Side chains at a nanobody interface with a bacterial S1 motif protein

The target, a bacterial S1 motif domain-containing protein: MKIRRRADQKVDAVVIKYNKHGALASIEEGVAGLVHISEFASEEDLHAKLELGKVYPFVITFFEPKERRMTLKPAA

The starting nanobody: QVQLQESGGGLVQAGGSLRLSCAASGISVSYNRVAWYRQTPGKQRERIAIILGFDRTEYVDSVKGRFTISRDDAKNTMYLQMNSLIPEDTAVYYCNLLRLTLFSSEDFWGRGTQVTVSS

The predicted pose of the binder on its target:
């Protein structure tokens, strides 16, 4: 899988699950990133603002190609 | 070599206004969580303003309607506009950046700037 761009890239992603660190959002098949819980006031806020199965805009804020790991920040 | 430098503090009469600035280097204000805290002697540092995801702002009740947090991504600087100041706002004000990585977070703090509001 290729990452066409790096940090600062704007992407649309679908929220696929929650975990203890925040929410996972899928950019495409096999490519997902973490939206940190710290972007929200609470777990309730996270669930209200990022609904499972829905698409939202994000910015890639960190990408580690070797580990295929990234973080996403909700875009305004 | 992350550095945060507050400026804009000082002495002001009640009812006055101040604008605090926090210039960041080595870390992005746009990619990370930004907040302002304040501390009075004998009390714990209190978070008074924060920018959350989707650029939403939240404030503690004691400053709502009087203080506004903002940032300028091009200058890599965050601000706190403080209006209608009262003596109870006297404190050391700190800017805060929370660097978020996949499995951890790291706080960065400025040195603080004193705000003194006289009656």
């Amino acid at each position: 899988m290729k990452i066409r761009r790096r940090a600062d890239q704007k992407v649309d992603a679908v929220v696929i699950k929650y975990n203890k660190h925040g929410a996972l959002a899928s950019i495409e098949e096999g490519v997902a990133g973490l939206v940190h819980i710290s972007e929200f006031a609470s777990e309730e806020d996270l669930h209200a603002k990022l609904e499972l199965g829905k698409v939202y805009p994000f910015v890639i804020t960190f990408f580690e190609p070797k580990e295929r790991r990234m973080t996403l920040k909700p875009a305004a | 070599q992350v550095q945060l430098q507050e400026s804009g503090g000082g002495l002001v009469q009640a009812g006055g206004s101040l604008r605090l600035s926090c210039a960041a280097s080595g870390i992005s204000v746009s990619y990370n969580r930004v907040a302002w805290y304040r501390q009075t002697p004998g009390k714990q540092r209190e978070r008074i303003a924060i920018i959350l995801g989707f650029d939403r702002t939240e404030y503690v009740d004691s400053v709502k309607g009087r203080f506004t947090i903002s940032r300028d991504d091009a200058k890599n600087t965050m601000y706190l506009q403080m209006n209608s100041l009262i003596p109870e706002d006297t404190a050391v004000y700190y800017c805060n950046l929370l660097r978020l990585t996949l499995f951890s977070s790291e706080d960065f703090w400025g040195r603080g700037t004193q705000v003194t509001v006289s009656s």

Residues are numbered sequentially along each chain, not by an antibody scheme. The site spans the target's strands around D8, H36, T61 and T71, helical residues such as E39 and K49, and the tail ending at A76. All structures and binding outcomes here are computer predictions, not measurements. Each mutant is built on and compared with the baseline, the best design so far. Swaps are always in the binder.

Problem. The binder's F54, in CDR2, rests against the target's L50, P74 and A75, and its L102, in CDR3, against F62, R69, M70 and T71. Do F54R and L102R together do anything to binding?

Solution. Yes, they are predicted to weaken it greatly, and the baseline stays. No reliable pose emerges. Charged arginines probably suit these largely nonpolar contacts poorly, but neither swap can be blamed alone.

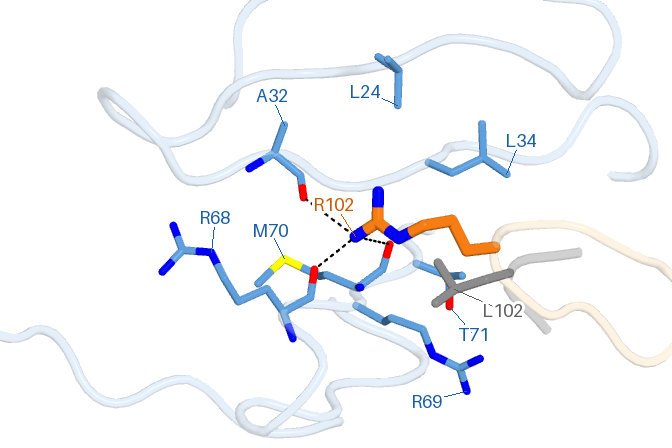
L102R near the target's R69, M70 and T71, with the old side chain gray, the new one orange and target residues blue. The close-ups each come from a single predicted structure, whose polar contacts are dashed; the text goes by what most predictions agree on, which may be fewer bonds.

Problem. T101, in CDR3, only grazes the target's H36 and T71. Is it true that T101G would leave binding unaffected?

Solution. Yes, predicted binding is essentially unchanged, and the baseline keeps threonine. Glycine grazes the same residues, while the binder's F54 loses touch with the target's A75. The threonine side chain seems to contribute little here.

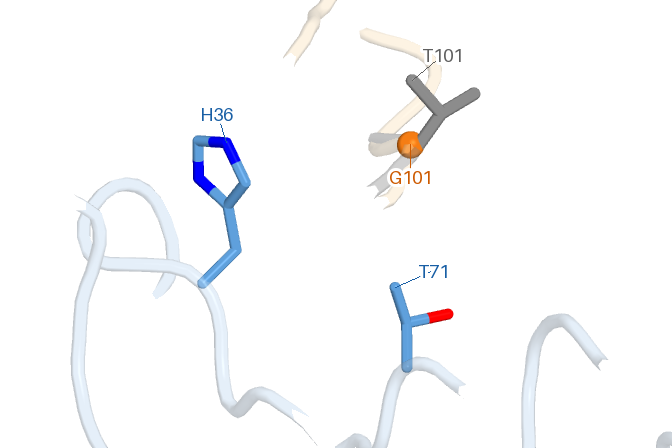
T101G beside the target's H36 and T71.

Problem. Y31, in CDR1, lies against the target's D8 and T61 and hydrogen bonds to D8, including its backbone. With Y31Q, does the binder hold on any differently?

Solution. Yes, it is predicted to lose much of its hold, so tyrosine stays. The mutant has no dependable pose to inspect. Glutamine can form hydrogen bonds, but may be too polar and flexible to replace the ring's packing.

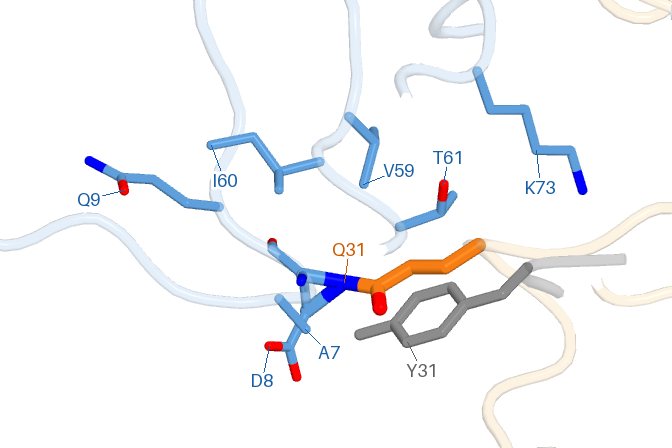
Y31Q with the target's D8, V59 and T61.

Problem. T101D puts an acid in place of the threonine that brushes the target's H36 and T71. Would you keep it or drop it?

Solution. Drop it; predicted binding suffers. Aspartate brushes those residues and F62. Elsewhere, the binder's S30 gains a backbone hydrogen bond to the target's K73, and F54 loses the target's A75. A charge near the interface without a clear partner may be the cost.

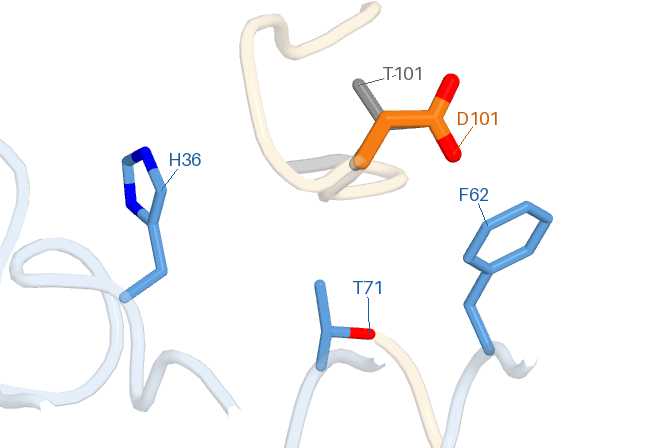
T101D with the target's H36, F62 and T71.

Problem. F54I replaces the CDR2 ring that meets the target's L50, P74 and A75 with a branched aliphatic side chain. Does it do anything to binding?

Solution. Yes, predicted binding falls sharply, and phenylalanine stays. The mutant cannot be placed on the target with confidence. Being hydrophobic is apparently not enough, and the reach and flat face of a ring probably matter.

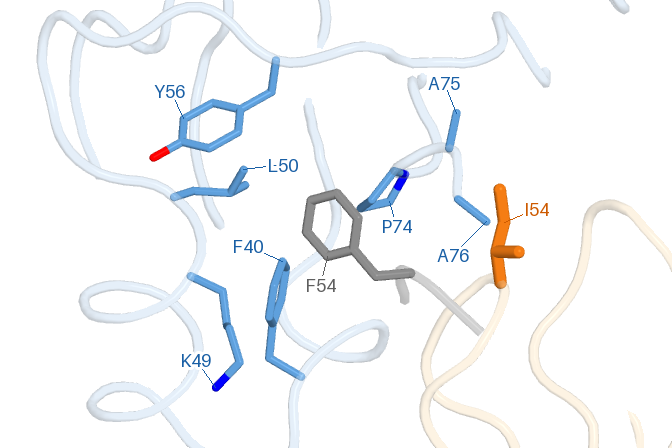
F54I laid onto the earlier design's pose, with the target's L50, P74 and A75.

Problem. T101E puts a longer acid at the CDR3 position that skims the target's H36 and T71. Would binding be unaffected?

Solution. No, binding is expected to drop, so the baseline stands. Glutamate makes the same faint contacts, and the binder's F54 again loses the target's A75. That loss also accompanies the harmless glycine swap, so negative charge is the likelier problem with both acids.

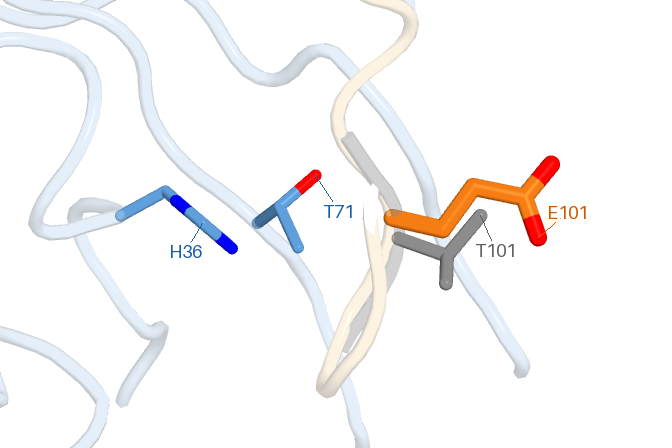
T101E beside the target's H36 and T71.

Problem. In CDR3, L100 touches the target's H36, S38 and E39, while L102 covers F62, R69, M70 and T71. With L100V and L102P together, does the binder hold on differently?

Solution. Yes, it is predicted to hold on far better, and this mutant becomes the baseline. V100 keeps only H36, P102 keeps all of leucine's partners, and the binder's T101 and F103 now settle against the target's F62. A compact valine and a rigid proline may seat the loop more snugly, though the pair does not reveal each swap's share.

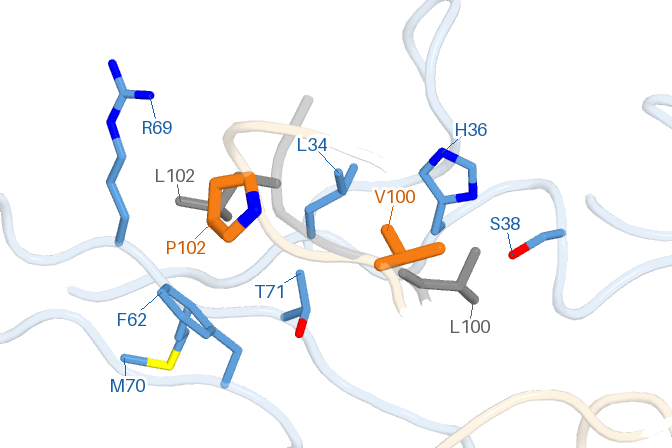
L100V and L102P with the target's H36, F62, R69, M70 and T71.

Problem. In this baseline, the binder's Y31 lies against the target's D8, V59 and T61. Would you keep Y31G or drop it?

Solution. Drop it; predicted binding suffers badly. Glycine hardly reaches T61 and loses the other partners, although the binder's F54 picks up the target's K49. Removing the side chain probably leaves this patch uncovered and loosens CDR1.

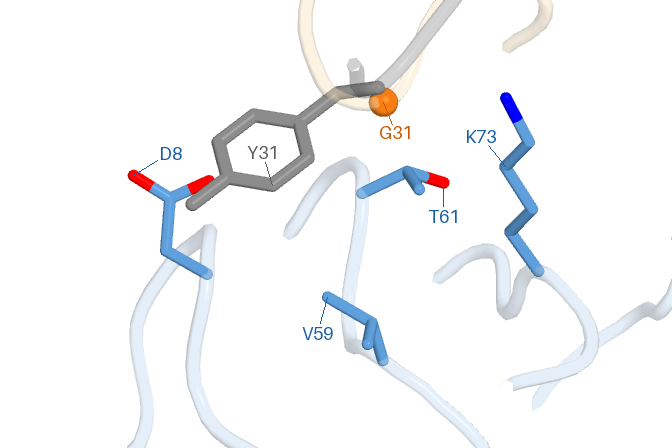
Y31G with the target's D8, V59 and T61.

Problem. The binder's V100 sits against the target's H36. Does V100F do anything to binding?

Solution. Yes, it greatly weakens predicted binding, and valine stays. Phenylalanine touches E39 as well as H36, so reaching more of the target is no guarantee of a better fit. The bulky ring may crowd the loop out of its preferred position.

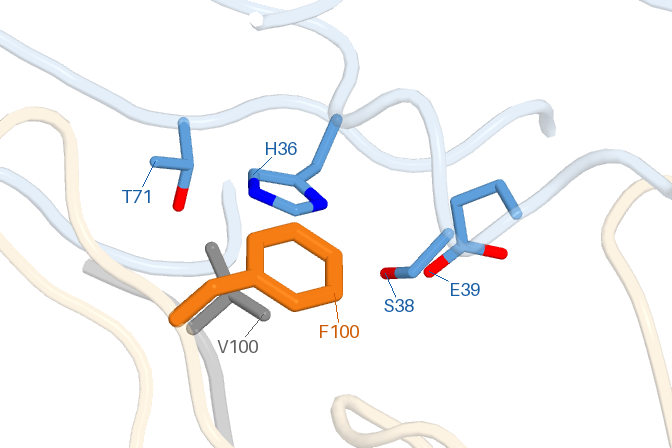
V100F with the target's H36, S38 and E39.

Problem. Y31P puts proline in place of the CDR1 tyrosine covering the target's D8, V59 and T61. Is it true that binding would be unaffected?

Solution. No, predicted binding drops, and the baseline is unchanged. Proline retains T61 and makes a backbone hydrogen bond to K73, but gives up D8 and V59. It is plausibly too short to cover the patch.

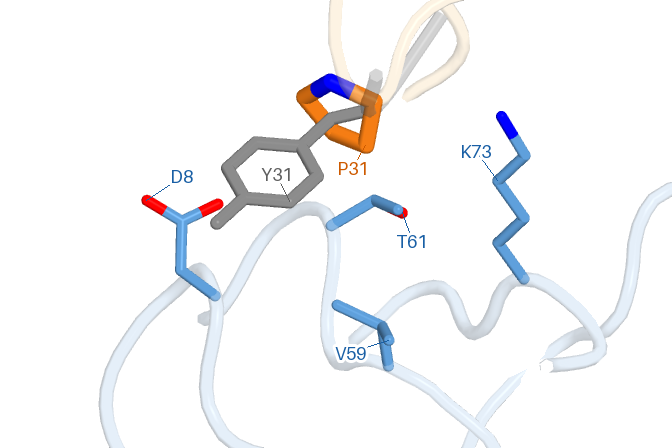
Y31P with the target's D8, T61 and K73.

Problem. The binder's P102 nestles against the target's F62, R69, M70 and T71. Does P102A change the binder's hold?

Solution. Yes, the modelled hold weakens, so proline stays. Alanine makes a backbone hydrogen bond to T71 but loses proline's packing, and the binder's F103 comes away from the target's F62. The proline ring likely both fills this spot and positions its neighbor.

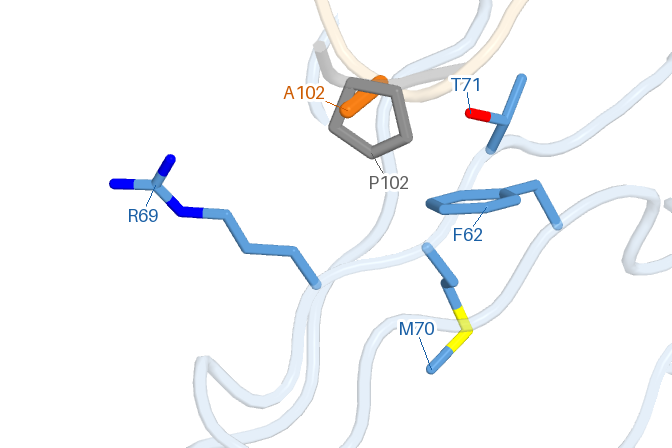
P102A with the target's F62, R69, M70 and T71.

Problem. D107, in CDR3, has no lasting contact with the target. Would you keep D107E or drop it?

Solution. Keep it; predicted binding improves, making this the baseline. Glutamate has no lasting contact either, though the binder's F54 now touches the target's Y56. Any effect is presumably indirect, and the contacts do not explain it well.

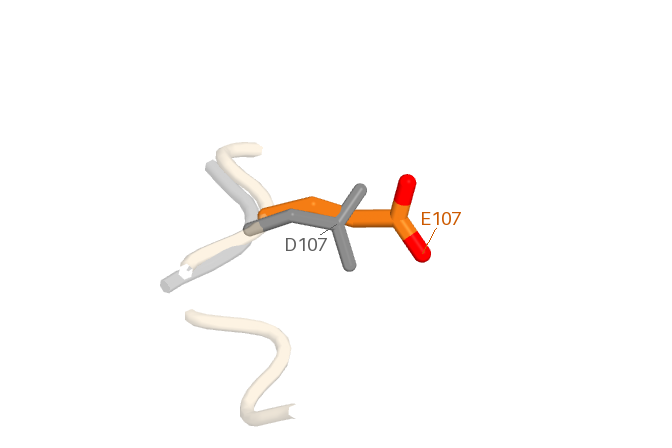
D107E, with no target residue close enough to be drawn.

Problem. Y31L exchanges the CDR1 ring on the target's D8, V59 and T61 for an aliphatic side chain. Does it do anything to binding?

Solution. Yes, it strengthens predicted binding and joins the baseline. Leucine rests on D8 alone, while the binder's S30 gains a backbone hydrogen bond to the target's K73. Leucine may offer the nonpolar reach that glutamine, glycine and proline lack, while letting the loop settle better than tyrosine does.

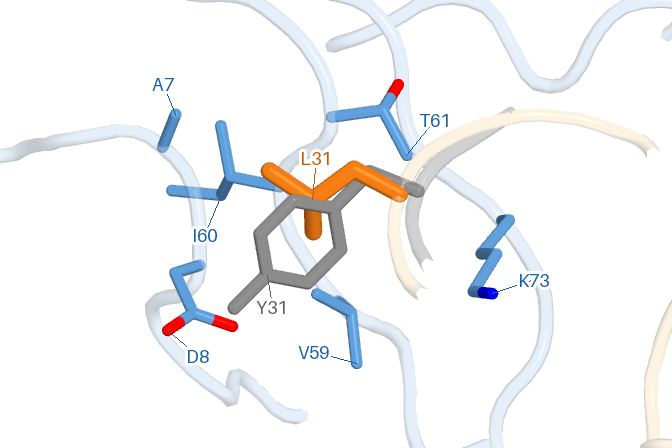
Y31L with the target's D8, T61 and K73.

Problem. The binder's L31 leans on the target's acidic D8. Would L31R leave binding unaffected?

Solution. No, binding is predicted to drop, and leucine stays. Arginine forms a salt bridge with D8 and touches A7 and T61. The bridge may not repay the cost of stripping water from the charges and restraining a long side chain.

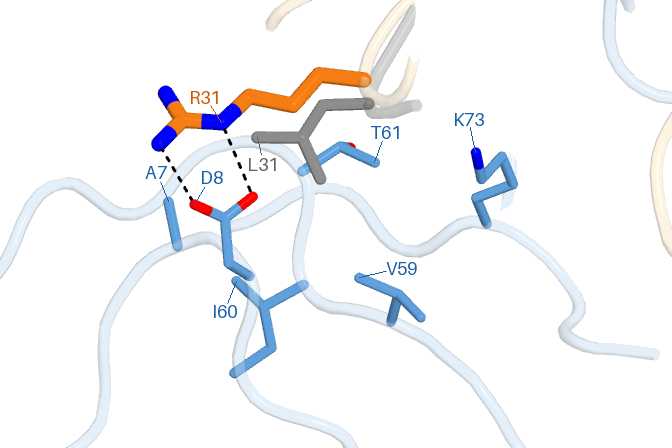
L31R with the target's A7, D8 and T61.

Problem. S30, in CDR1, makes a backbone hydrogen bond to the target's K73. With S30N, does the binder hold on differently?

Solution. Not really; the predicted hold is about the same, and serine stays. Asparagine preserves that bond and adds one to the target's D8. The new bond may simply replace one to water.

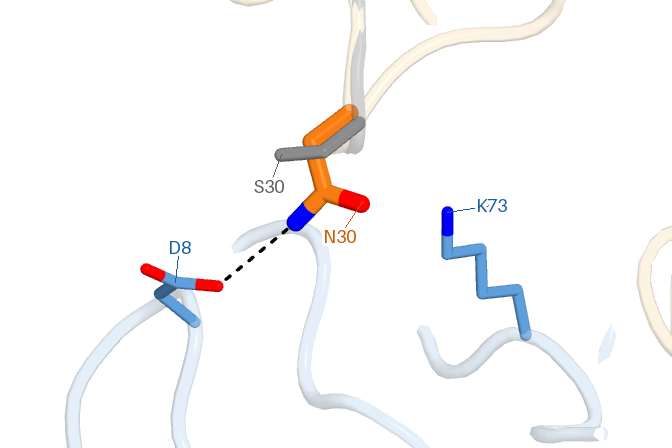
S30N with the target's D8 and K73.

Problem. L52, in CDR2, lies on the target's E39, F40 and A41. V100, in CDR3, touches the target's H36 and now makes a backbone hydrogen bond to T71. Would you keep or drop the mutant with L52Y and V100M?

Solution. Drop it; predicted binding suffers greatly. Tyrosine keeps leucine's partners and methionine keeps H36, but the bond to T71 disappears, and the binder's R33 leaves the target's S38. Extra bulk may disturb the fit, though either swap or both could be responsible.

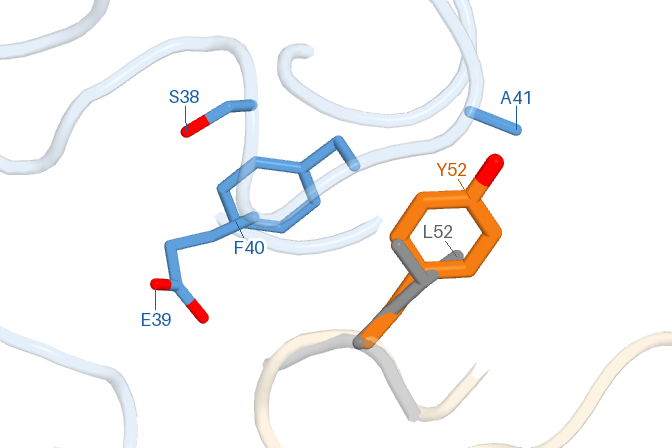
L52Y with the target's E39, F40 and A41.

Problem. The binder's F54 meets the target's L50, Y56 and P74, with a backbone-to-backbone hydrogen bond to P74. Does F54W do anything to binding?

Solution. Not really; it is predicted to be neutral, and phenylalanine stays. Tryptophan touches F40, K49, L50, P74 and A75 and hydrogen bonds to the A75 backbone. It gives up Y56 and the P74 bond, while the binder's G53 loses a backbone hydrogen bond to the target's E39, and D55 leaves the target's A76. Gains and losses appear to cancel.

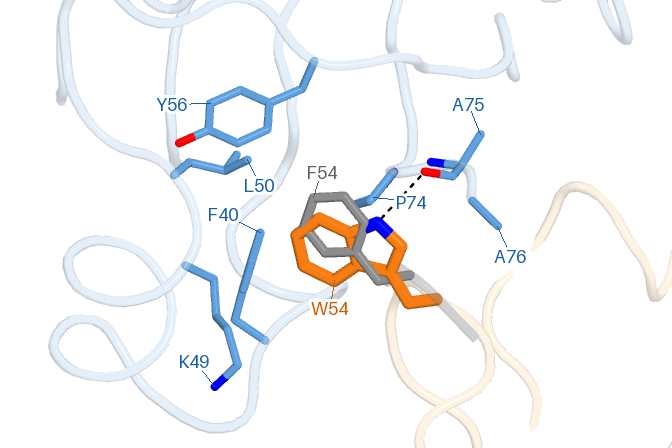
F54W with the target's F40, K49, L50, P74 and A75.

Problem. F103, in CDR3, lies against the target's F62, E64 and R69. Is it true that F103A would leave binding unaffected?

Solution. Yes, predicted binding is essentially unaffected, and the baseline stays. Alanine only grazes R69, so the ring's contacts seem dispensable, perhaps because the binder's P102 already covers much of this patch.

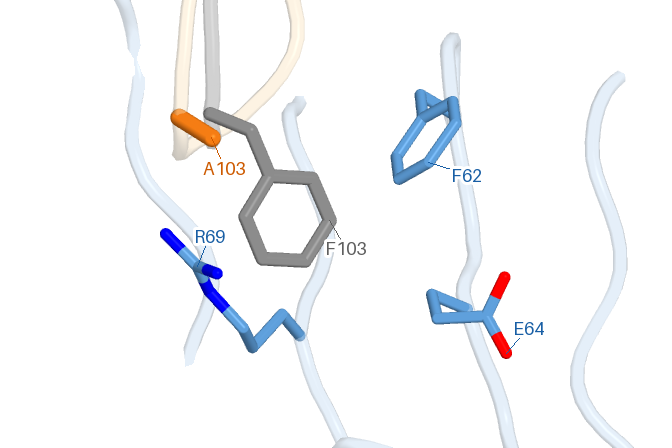
F103A with the target's F62, E64 and R69.

The best design carries Y31L, L100V, L102P and D107E. It has a confidently modelled interface and is predicted to bind far better than the starting nanobody.

Its sequence: QVQLQESGGGLVQAGGSLRLSCAASGISVSLNRVAWYRQTPGKQRERIAIILGFDRTEYVDSVKGRFTISRDDAKNTMYLQMNSLIPEDTAVYYCNLLRVTPFSSEEFWGRGTQVTVSS

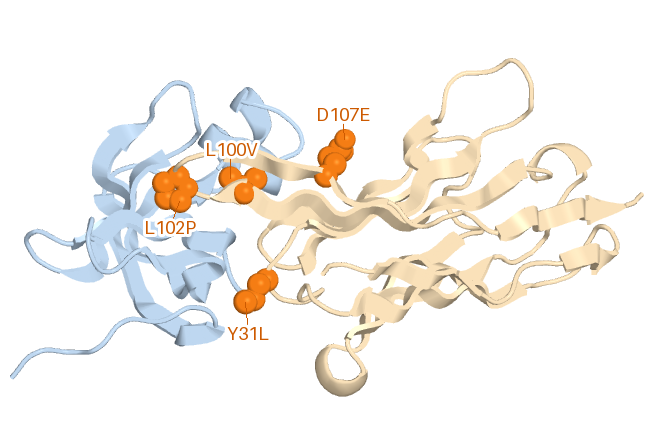
The whole final complex, with the target pale blue, the binder pale orange and side chains that differ from the start as orange spheres.

The predictions favor a binder that meets this target with well-fitted nonpolar side chains. Binder position 54 wants an aromatic ring against the target's L50 and P74, with phenylalanine and tryptophan about equal. Position 31 does best with leucine against the target's D8. In CDR3, the favored pairing is valine at 100, against the target's H36, and proline at 102, against F62, R69, M70 and T71. Glutamate is preferred to aspartate at 107 for unclear reasons, while asparagine at 30, glycine at 101 and alanine at 103 are tolerated.

The predictions argue against isoleucine at binder position 54, phenylalanine at 100, acids at 101, alanine at 102, and glutamine, glycine, proline or arginine at 31. An added hydrogen bond or salt bridge does not by itself improve predicted binding, and the fit of the whole loop appears to matter more.